Mutating an antibody Fv against a YwqK family antitoxin

A histidine, set on a strand between an asparagine and a phenylalanine, was the most distinctive residue in this patch of the target, a toxin-antitoxin system YwqK family antitoxin from Flavobacteriales. Its ring can donate a hydrogen bond, accept one, or lie flat against a neighbor. All structures and outcomes here were computed, and none was tested by experiment.

Target sequence, possibly one domain of the protein: MTIVTRKFKKYYLFVISLVMMSCANELEDSQVTEEKECLNCNDIFLDPMYNHFYTTDRTEPFTGKCRSYNKEGVVILEKNFENGKQEGEHLEYYDDGTLKAEWHFRKGRQHGDLKGFLPDGTLKYHTIYYKGDLDSTIYP

Starting Fv: VH: EVQLVQSGAEVKKPGESLRISCKGSGYDITIGWISWVRQMPGKGLEWMGRIYPGYSYTNYSPSFQGHVTLSADKSISTAYLQWSSLKASDTAIYYCARMQTPQTTDFDSWGQGTLVTVSS VL: DIQMTQSPSSLSASVGDRVTITCRASQSVYSDLNWYQQKPGKAPKLLIYADDDLESGVPSRFSGRLSGTDFTLTISSLQPEDFATYYCQQSDGSTFTFGQGTKVEIK

Backbone model:
């Protein structure tokens, strides 16, 4: 994947480069105090042997953060994992980097707010999940 | 609310085929797995296999591989357990159970069970 | 093939007693252990998932705990409706394994 060769306008190339390096910088900055990794989500896969998410280079369940990028290098997806299961925030973005959706997980079950947004930032929907089940609808 | 509703009890003879069903409601069955669990009379629980209806991906217990077939029709939110040739030892109650997401390992919602009796 | 060994296989207890059931895998490291209750003539019901998380609607007298390689289900004060068979369950690769069950009988 070549970030520099992507079909972006000049200023998007700078943003893409900074965003792509975010995972590496975050790992570097947190090496003393953080135990979590930040990887490309394309390197995280569900291993049906243990029903957990792993990296391609590891045999233990993944703990850390991953990001996916569009062809232009813009972050379009961010997931958090604890012991091979989604934990905490799951963020989706439009191709221009604007927040599209916010999900929450606990031990692989959906838990907490689910919010969706239109490209202009307007709230499209807001629901609450509890231990995997729809608890309530806040909006619409 | 989440519900799994199974087809009714069956009485069959050895060598006959059978397909039983599990209809999910109150959630999208394509977001996780449907497992099948056997309970022979007076015995414990045995996991048979699971299907991911979103992609029709299946895993089988080694004990049941080649003996049963799992399938799903996502357009009607239904999973199926099928035998091509029943044996008397297939007499049991069969449960379907939901696994909420691809990464969960628990069975959080269960069907009521389907009694299958195979006798000569 | 990994087996789950539950102990005891059966027990008798009085209402109000503290009951502990233990589950151990025969080999291999497992990430999660789940507990189910099954009453006669009924489908199993999830009690505890992911080692120690209580399923929605399950009374707080039920708890799960990991201690070393042993997983325990505890009922802090046994009630008449807790008469049932209890199963642990864990994954082993692309397969899932139940313990043989513990029958809890009320004296």
């Amino acid at each position: 994947m070549t970030i520099v060769t992507r079909k972006f306008k000049k200023y998007y190339l700078f943003v893409i480069s900074l965003v792509m390096m975010s995972c590496a910088n975050e790992l570097e900055d947190s090496q003393v105090t953080e135990e979590k990794e930040c990887l490309n989500c394309n390197d995280i896969f569900l291993d049906p042997m243990y029903n957990h998410f792993y990296t391609t280079d590891r045999t233990e369940p993944f703990t850390g953060k991953c990001r996916s990028y569009n062809k232009e290098g813009v972050v379009i997806l961010e997931k958090n994992f604890e012991n091979g299961k989604q934990e905490g925030e799951h963020l989706e973005y439009y191709d221009d980097g604007t927040l599209k959706a916010e999900w929450h997980f606990r031990k692989g079950r959906q838990h907490g707010d689910l919010k969706g947004f239109l490209p202009d930032g307007t709230l499209k929907y807001h629901t609450i999940y509890y231990k995997g089940d729809l608890d309530s609808t806040i909006y619409p | 609310e989440v519900q799994l509703v199974q087809s009714g009890a069956e009485v069959k003879k050895p060598g006959e085929s059978l397909r039983i069903s599990c209809k999910g409601s109150g959630y999208d069955i394509t977001i996780g797995w449907i497992s099948w669990v056997r309970q022979m009379p007076g015995k414990g629980l045995e996991w048979m296999g699971r299907i991911y209806p979103g992609y029709s991906y299946t895993n089988y217990s080694p004990s049941f591989q080649g003996h049963v077939t799992l399938s799903a029709d996502k357009s009607i939110s239904t999973a199926y357990l099928q035998w091509s040739s029943l044996k008397a030892s297939d007499t049991a109650i069969y449960y379907c159970a939901r696994m909420q997401t691809p990464q969960t390992t628990d069975f959080d919602s269960w069907g009521q069970g389907t009694l299958v009796t195979v006798s000569s | 093939d990994i087996q789950m060994t539950q102990s005891p296989s059966s027990l008798s207890a009085s209402v109000g007693d503290r009951v502990t059931i233990t589950c151990r895998a025969s080999q291999s490291v497992y990430s999660d252990l789940n507990w189910y209750q099954q009453k006669p003539g009924k489908a199993p019901k999830l009690l505890i998932y992911a080692d120690d998380d209580l399923e929605s609607g399950v009374p707080s007298r039920f708890s799960g705990r990991l201690s070393g390689t042993d997983f325990t289900l505890t009922i802090s004060s046994l009630q008449p409706e807790d008469f049932a068979t209890y199963y642990c369950q864990q994954s082993d690769g692309s397969t899932f394994t139940f313990g043989q069950g513990t029958k809890v009988e009320i004296k």

Numbering runs sequentially along each chain, without an antibody scheme. Binder residues are marked heavy or light, and all others belong to the target. Each mutant was made from, and compared with, the best design so far, called the template. The first template, the starting Fv, could not be placed reliably on the target.

The predicted interaction between the target and the light D32->M + light D53->S mutant suffered. Both mutations removed a negative charge, from CDR-L1 and CDR-L2 respectively. Neither design docked convincingly, so contacts could not explain the decline, and the starting Fv stayed.

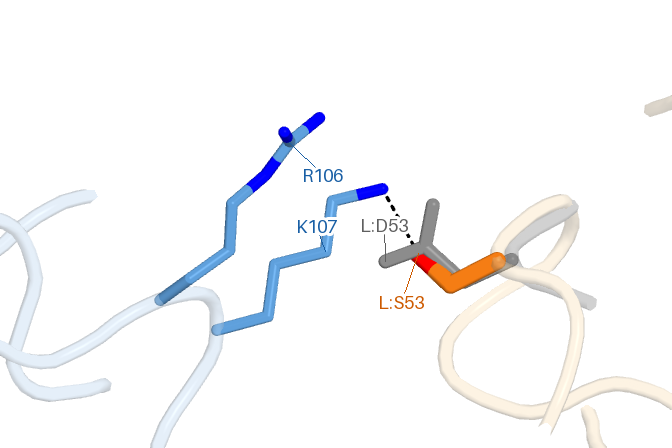
Light D53->S near target R106 and K107, with the old side chain gray, the new one orange and target residues blue. In every panel, a dashed line is a polar contact in that particular model; the description keeps to bonds found in a majority of the models.

Were the binder to take on heavy Q100->R, the modelled result would be a loss of binding. A neutral amide in CDR-H3 became a long, positive side chain, but the placement remained too uncertain to interpret. The mutation was set aside.

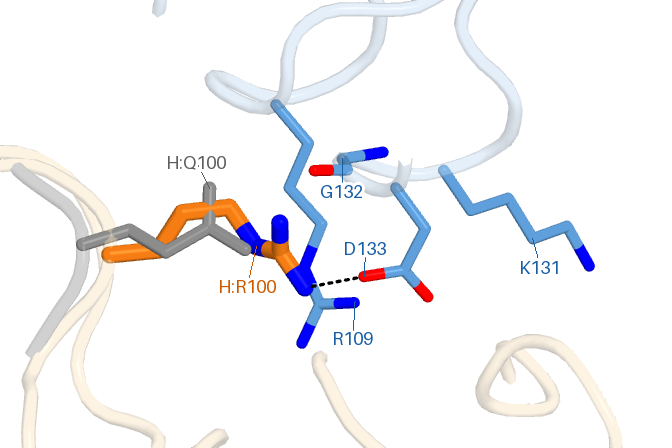
Heavy Q100->R with target R109, K131, G132 and D133, the old binder laid onto the new pose.

Swapped into the template, heavy R98->T + heavy M99->L + light A50->I + light S56->D impaired predicted binding. The heavy mutations removed a charge and added branching at the start of CDR-H3, while the light ones added bulk and an acid to CDR-L2. No dependable pose emerged, and the set was dropped with no single culprit identified.

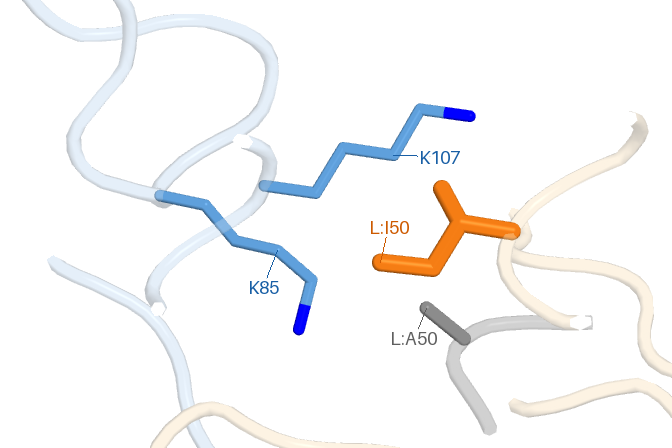
Light A50->I near target K85 and K107.

The sequence containing light Y49->V was predicted to bind the target more loosely. A framework aromatic just before CDR-L2 gave way to a short, branched side chain. There was still no trustworthy interface to inspect, and the tyrosine was retained.

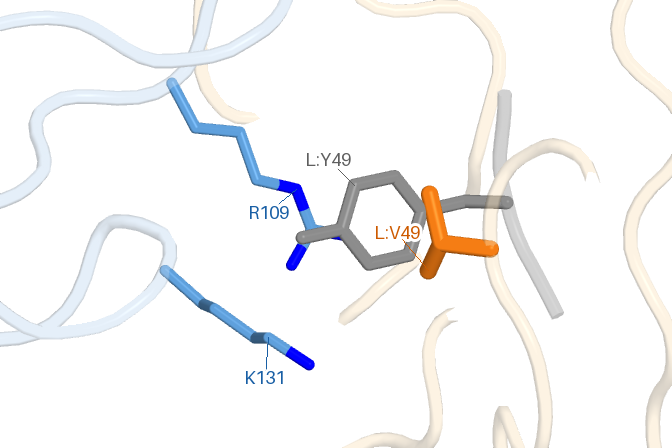
Light Y49->V near target R109 and K131.

Heavy Q100->G + heavy Q103->D: a worse binder, by prediction. Glycine could have loosened CDR-H3, and aspartate replaced a neutral amide with a shorter acid. With docking still unresolved, neither effect could be assessed, and both glutamines stayed.

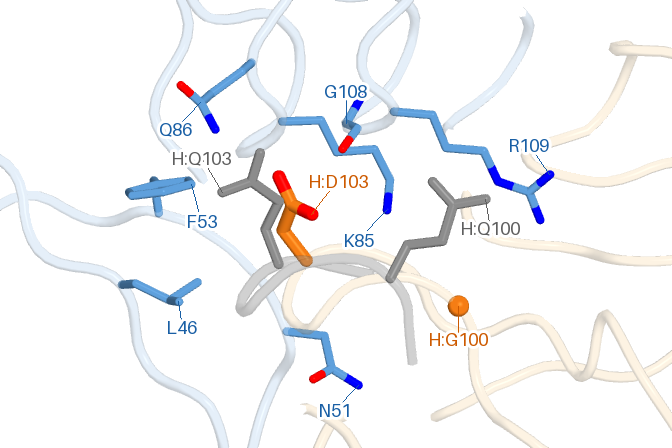
Heavy Q100->G + heavy Q103->D among target residues including F53, Q86, G108 and R109.

Bearing light D92->L, the binder was predicted to bind the target far more strongly. A credible pose appeared for the first time, although the new CDR-L3 leucine only grazed Y50, H52 and P61. Such faint contact suggested that losing the aspartate mattered more than gaining leucine: an acid may have been costly to shield from water beside those rings, with E60 next along the target chain. This mutant became the template.

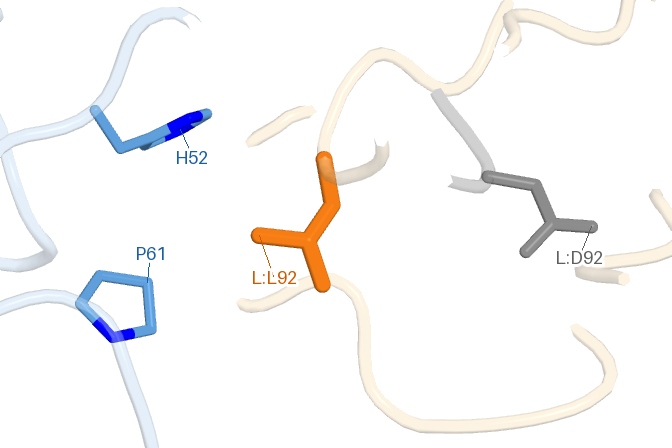
Light D92->L with target H52 and P61, the old binder laid onto the new pose.

The computed interaction between the target and the heavy T105->Q mutant suffered badly. The CDR-H3 threonine had rested against N51, and with glutamine the Fv no longer docked reliably. The longer side chain probably did not fit a space suited to a compact polar one. The threonine was kept.

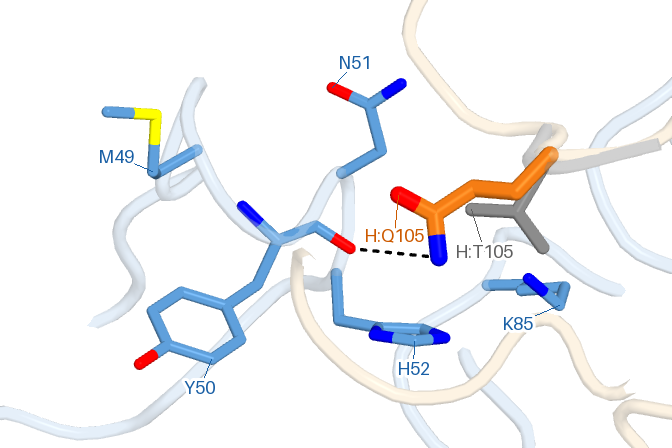
Heavy T105->Q near target N51, H52 and K85.

Were the binder to take on heavy Y55->N + heavy Q100->S + heavy T101->R + heavy P102->V, the prediction would be a large loss of binding. Heavy Y55 in CDR-H2 had no lasting contact, while in CDR-H3 heavy Q100 had brushed R109, K131 and G132, and heavy T101 had brushed N51 and G108. Heavy P102 had done more, lying against L46 and hydrogen bonding to N51 through its own backbone. The mutant lost the well-defined pose and was discarded. Removing a proline that shaped the loop was a plausible cause, though it was not tested alone.

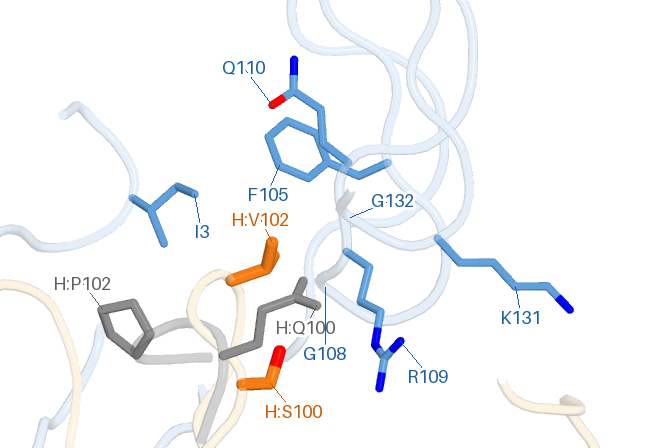
Heavy Q100->S + heavy P102->V near target F105, G108, R109 and G132, the mutant laid onto the earlier design's pose.

Swapped into the template, heavy W33->E + light S91->G boosted predicted binding. The CDR-H1 tryptophan had covered P48 and M49 and hydrogen bonded to the P48 backbone, whereas glutamate bonded to N51. In CDR-L3, serine had skimmed H52, and glycine skimmed both Y50 and H52. Heavy T105 gained a hydrogen bond to K85, while heavy N59 lost its packing with M49 and light D32 with H52. Smaller side chains may have let the Fv settle differently, but the credit could not be divided. Both mutations were carried forward.

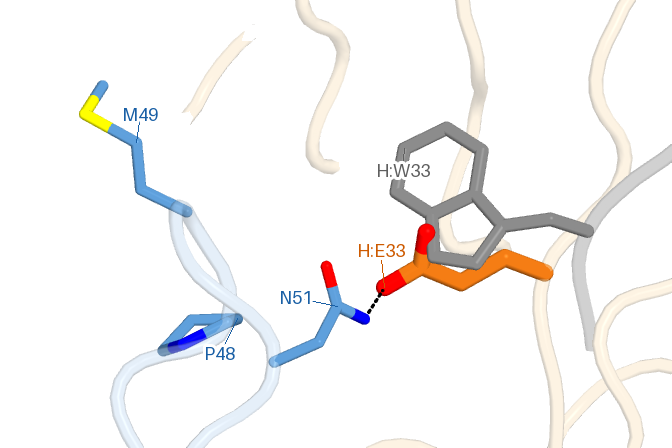
Heavy W33->E with target P48, M49 and N51.

The sequence containing heavy D108->N + light D52->E was predicted to bind with about the same tightness. Heavy position 108, in CDR-H3, met R109 only marginally as either acid or amide. In CDR-L2, light D52 had formed a salt bridge with K107, but the longer glutamate merely brushed R106 and K107. Heavy Y57 also slipped off P48. That salt bridge seemed to count for little by itself, and the template was unchanged.

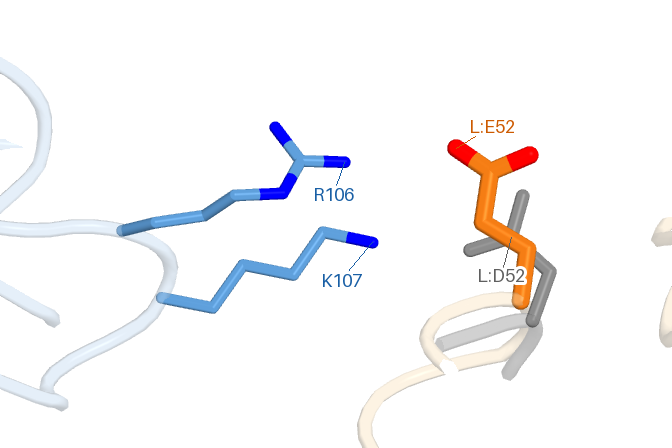
Light D52->E with target R106 and K107.

Light Y49->A: a worse binder in the model. The tyrosine had lain against R109, whereas alanine scarcely reached K107 and R109. Heavy T104 moved against R109, and light D53 gained a salt bridge with R109 and contact with R106. However, the heavy D106 salt bridge to R109, the heavy T105 bond to K85 and the heavy Y57 contact with P48 all disappeared. An aromatic face suits the flat, charged end of arginine, and the tyrosine may have held R109 in place, which would also fit the earlier decline with valine. Light Y49 stayed.

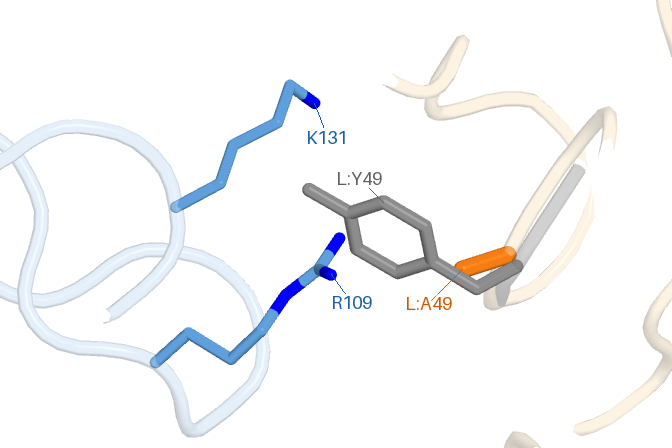
Light Y49->A with target R109 and K131.

Bearing heavy Y55->E + light Y30->G, the binder was expected to bind with roughly unchanged strength. Heavy position 55 had no persistent contact either way. Light Y30 in CDR-L1 had hydrogen bonded to E60 and leaned on P61 and N83, all of which glycine gave up. Light Y49 gained contact with K131, and heavy T105 lost its bond to K85. The contacts did not explain why losing so much cost so little. Neither mutation was adopted.

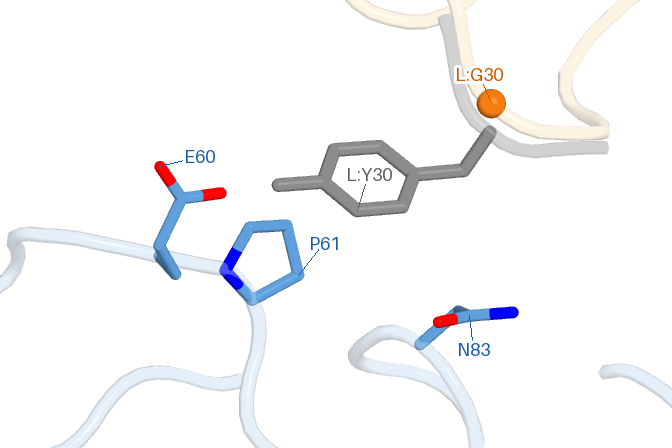
Light Y30->G with target E60, P61 and N83.

The modelled interaction between the target and the heavy T30->N + light Y30->R mutant was essentially unaffected. Heavy position 30, in CDR-H1, stayed clear of the target before and after. Arginine at light position 30 gave up the tyrosine's contacts and only grazed E60, forming no salt bridge, and the heavy T105 bond to K85 went again. The light Y30 ring appeared dispensable, but the template stood.

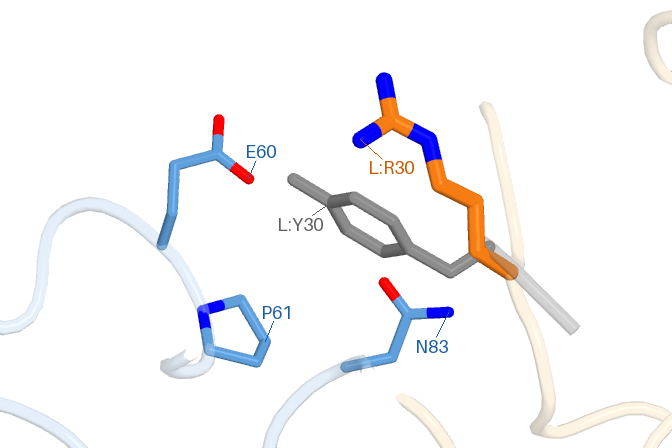
Light Y30->R with target E60, P61 and N83.

Were the binder to take on heavy E33->P + heavy Q100->R + light L92->G + light S94->G, the predicted result would be an improvement in binding. Heavy R100 kept the glutamine's packing with R109 and G132, and added a hydrogen bond to the G132 backbone and a salt bridge with D133, despite the nearby positive charge of R109. Proline at heavy position 33 gave up the bond to N51 and had no steady partner, but heavy R50 and heavy Y52 in CDR-H2 now bonded to the P48 backbone, with heavy R50 also against M49.

In CDR-L3, light G92 touched Y50 and H52 faintly, much as leucine had, and light G94 traded the serine's packing with Y50 for glancing contact with M49 and Y50. Heavy Y57 left P48, and the heavy T105 bond to K85 and the light Y30 bond to E60 were lost. All four mutations entered the template. Heavy Q100->R alone had lowered the prediction for the starting Fv, so any benefit from it presumably depended on the surrounding mutations.

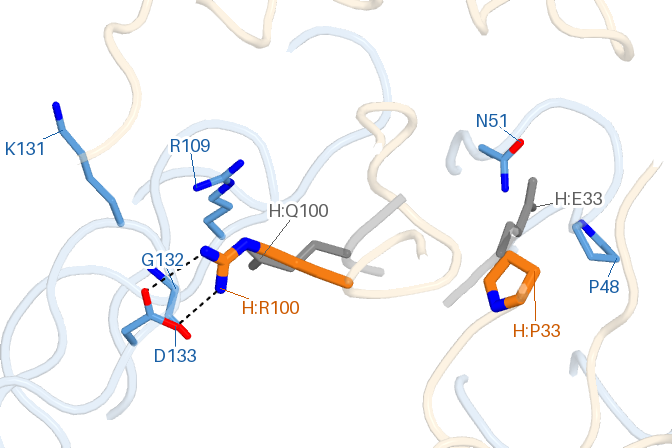
Heavy E33->P + heavy Q100->R with target P48, N51, R109, G132 and D133.

Swapped into the template, heavy Y55->D + light D32->S boosted computed binding. Heavy position 55 again had no stable partner. Light D32 had rested against H52, hydrogen bonded to it and formed a salt bridge with K85, while serine hydrogen bonded to both. Heavy Y57 returned to P48, heavy M99 met N51 and heavy T105 regained its bond to K85, though heavy Q103 lost its backbone bond to that lysine. A small hydroxyl may have satisfied H52 and K85 without the cost of burying a charge, but the serine was not tested separately. Both mutations were kept.

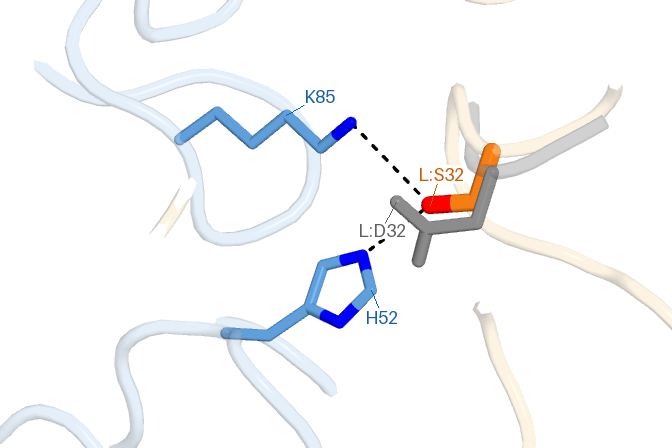
Light D32->S with target H52 and K85.

The sequence containing light A50->Y was predicted to bind the target more loosely. Tyrosine preserved the alanine's packing and backbone hydrogen bond with K107 and also reached K85. However, heavy T104 came off G108, and light Y30 lost its packing and backbone bond with H52. The ring probably wedged neighboring loops away from the target, consistent with the decline in the earlier mutant that included isoleucine here. Alanine stayed.

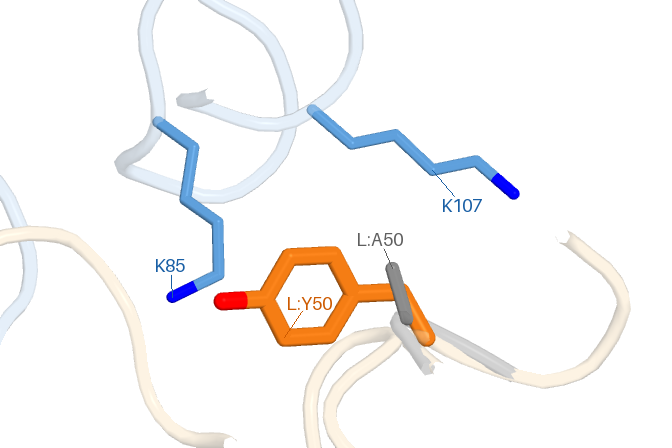
Light A50->Y with target K85 and K107.

The best design overall carried heavy W33->P + heavy Y55->D + heavy Q100->R + light D32->S + light S91->G + light D92->G + light S94->G. It had a confidently modelled interface and was predicted to bind far better than the starting Fv.

Final Fv: VH: EVQLVQSGAEVKKPGESLRISCKGSGYDITIGPISWVRQMPGKGLEWMGRIYPGDSYTNYSPSFQGHVTLSADKSISTAYLQWSSLKASDTAIYYCARMRTPQTTDFDSWGQGTLVTVSS VL: DIQMTQSPSSLSASVGDRVTITCRASQSVYSSLNWYQQKPGKAPKLLIYADDDLESGVPSRFSGRLSGTDFTLTISSLQPEDFATYYCQQGGGGTFTFGQGTKVEIK

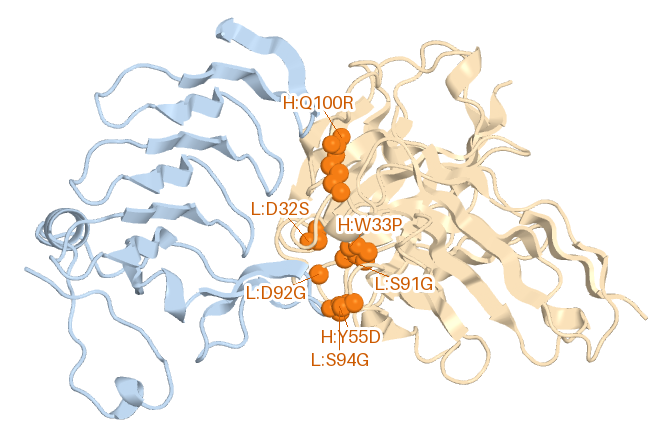
The whole final complex, with the target pale blue, the binder pale orange and side chains that differ from the start as orange spheres.

For this target, the predictions favored aromatic and acidic partners along the basic stretch of R106, K107 and R109. Light Y49 supplied a ring against R109, heavy D106 and light E55 paired with its charge, and light D52 and light D53 met the neighboring basic residues. Of these, the ring had the clearest support. Farther along, heavy R100 offered the length and positive charge to reach D133 and the backbone of K131 and G132, though it helped only as part of a group, if at all.

Around Y50, H52 and K85, the models favored small, uncharged side chains: serine at light 32, threonine at heavy 105, alanine at light 50 and glycines in CDR-L3. Heavy R50 and heavy Y52 provided hydrogen bond donors for the P48 backbone and N51, heavy P102 lay against L46, and the heavy Q103 amide bonded to Q86. The light Y30 side chain and heavy position 55 appeared tolerant. The predictions argued against an aspartate at light 92, a longer side chain at heavy 105, bulk at light 50, removal of the light Y49 ring and, less certainly, rewriting heavy 100 to 102 all at once.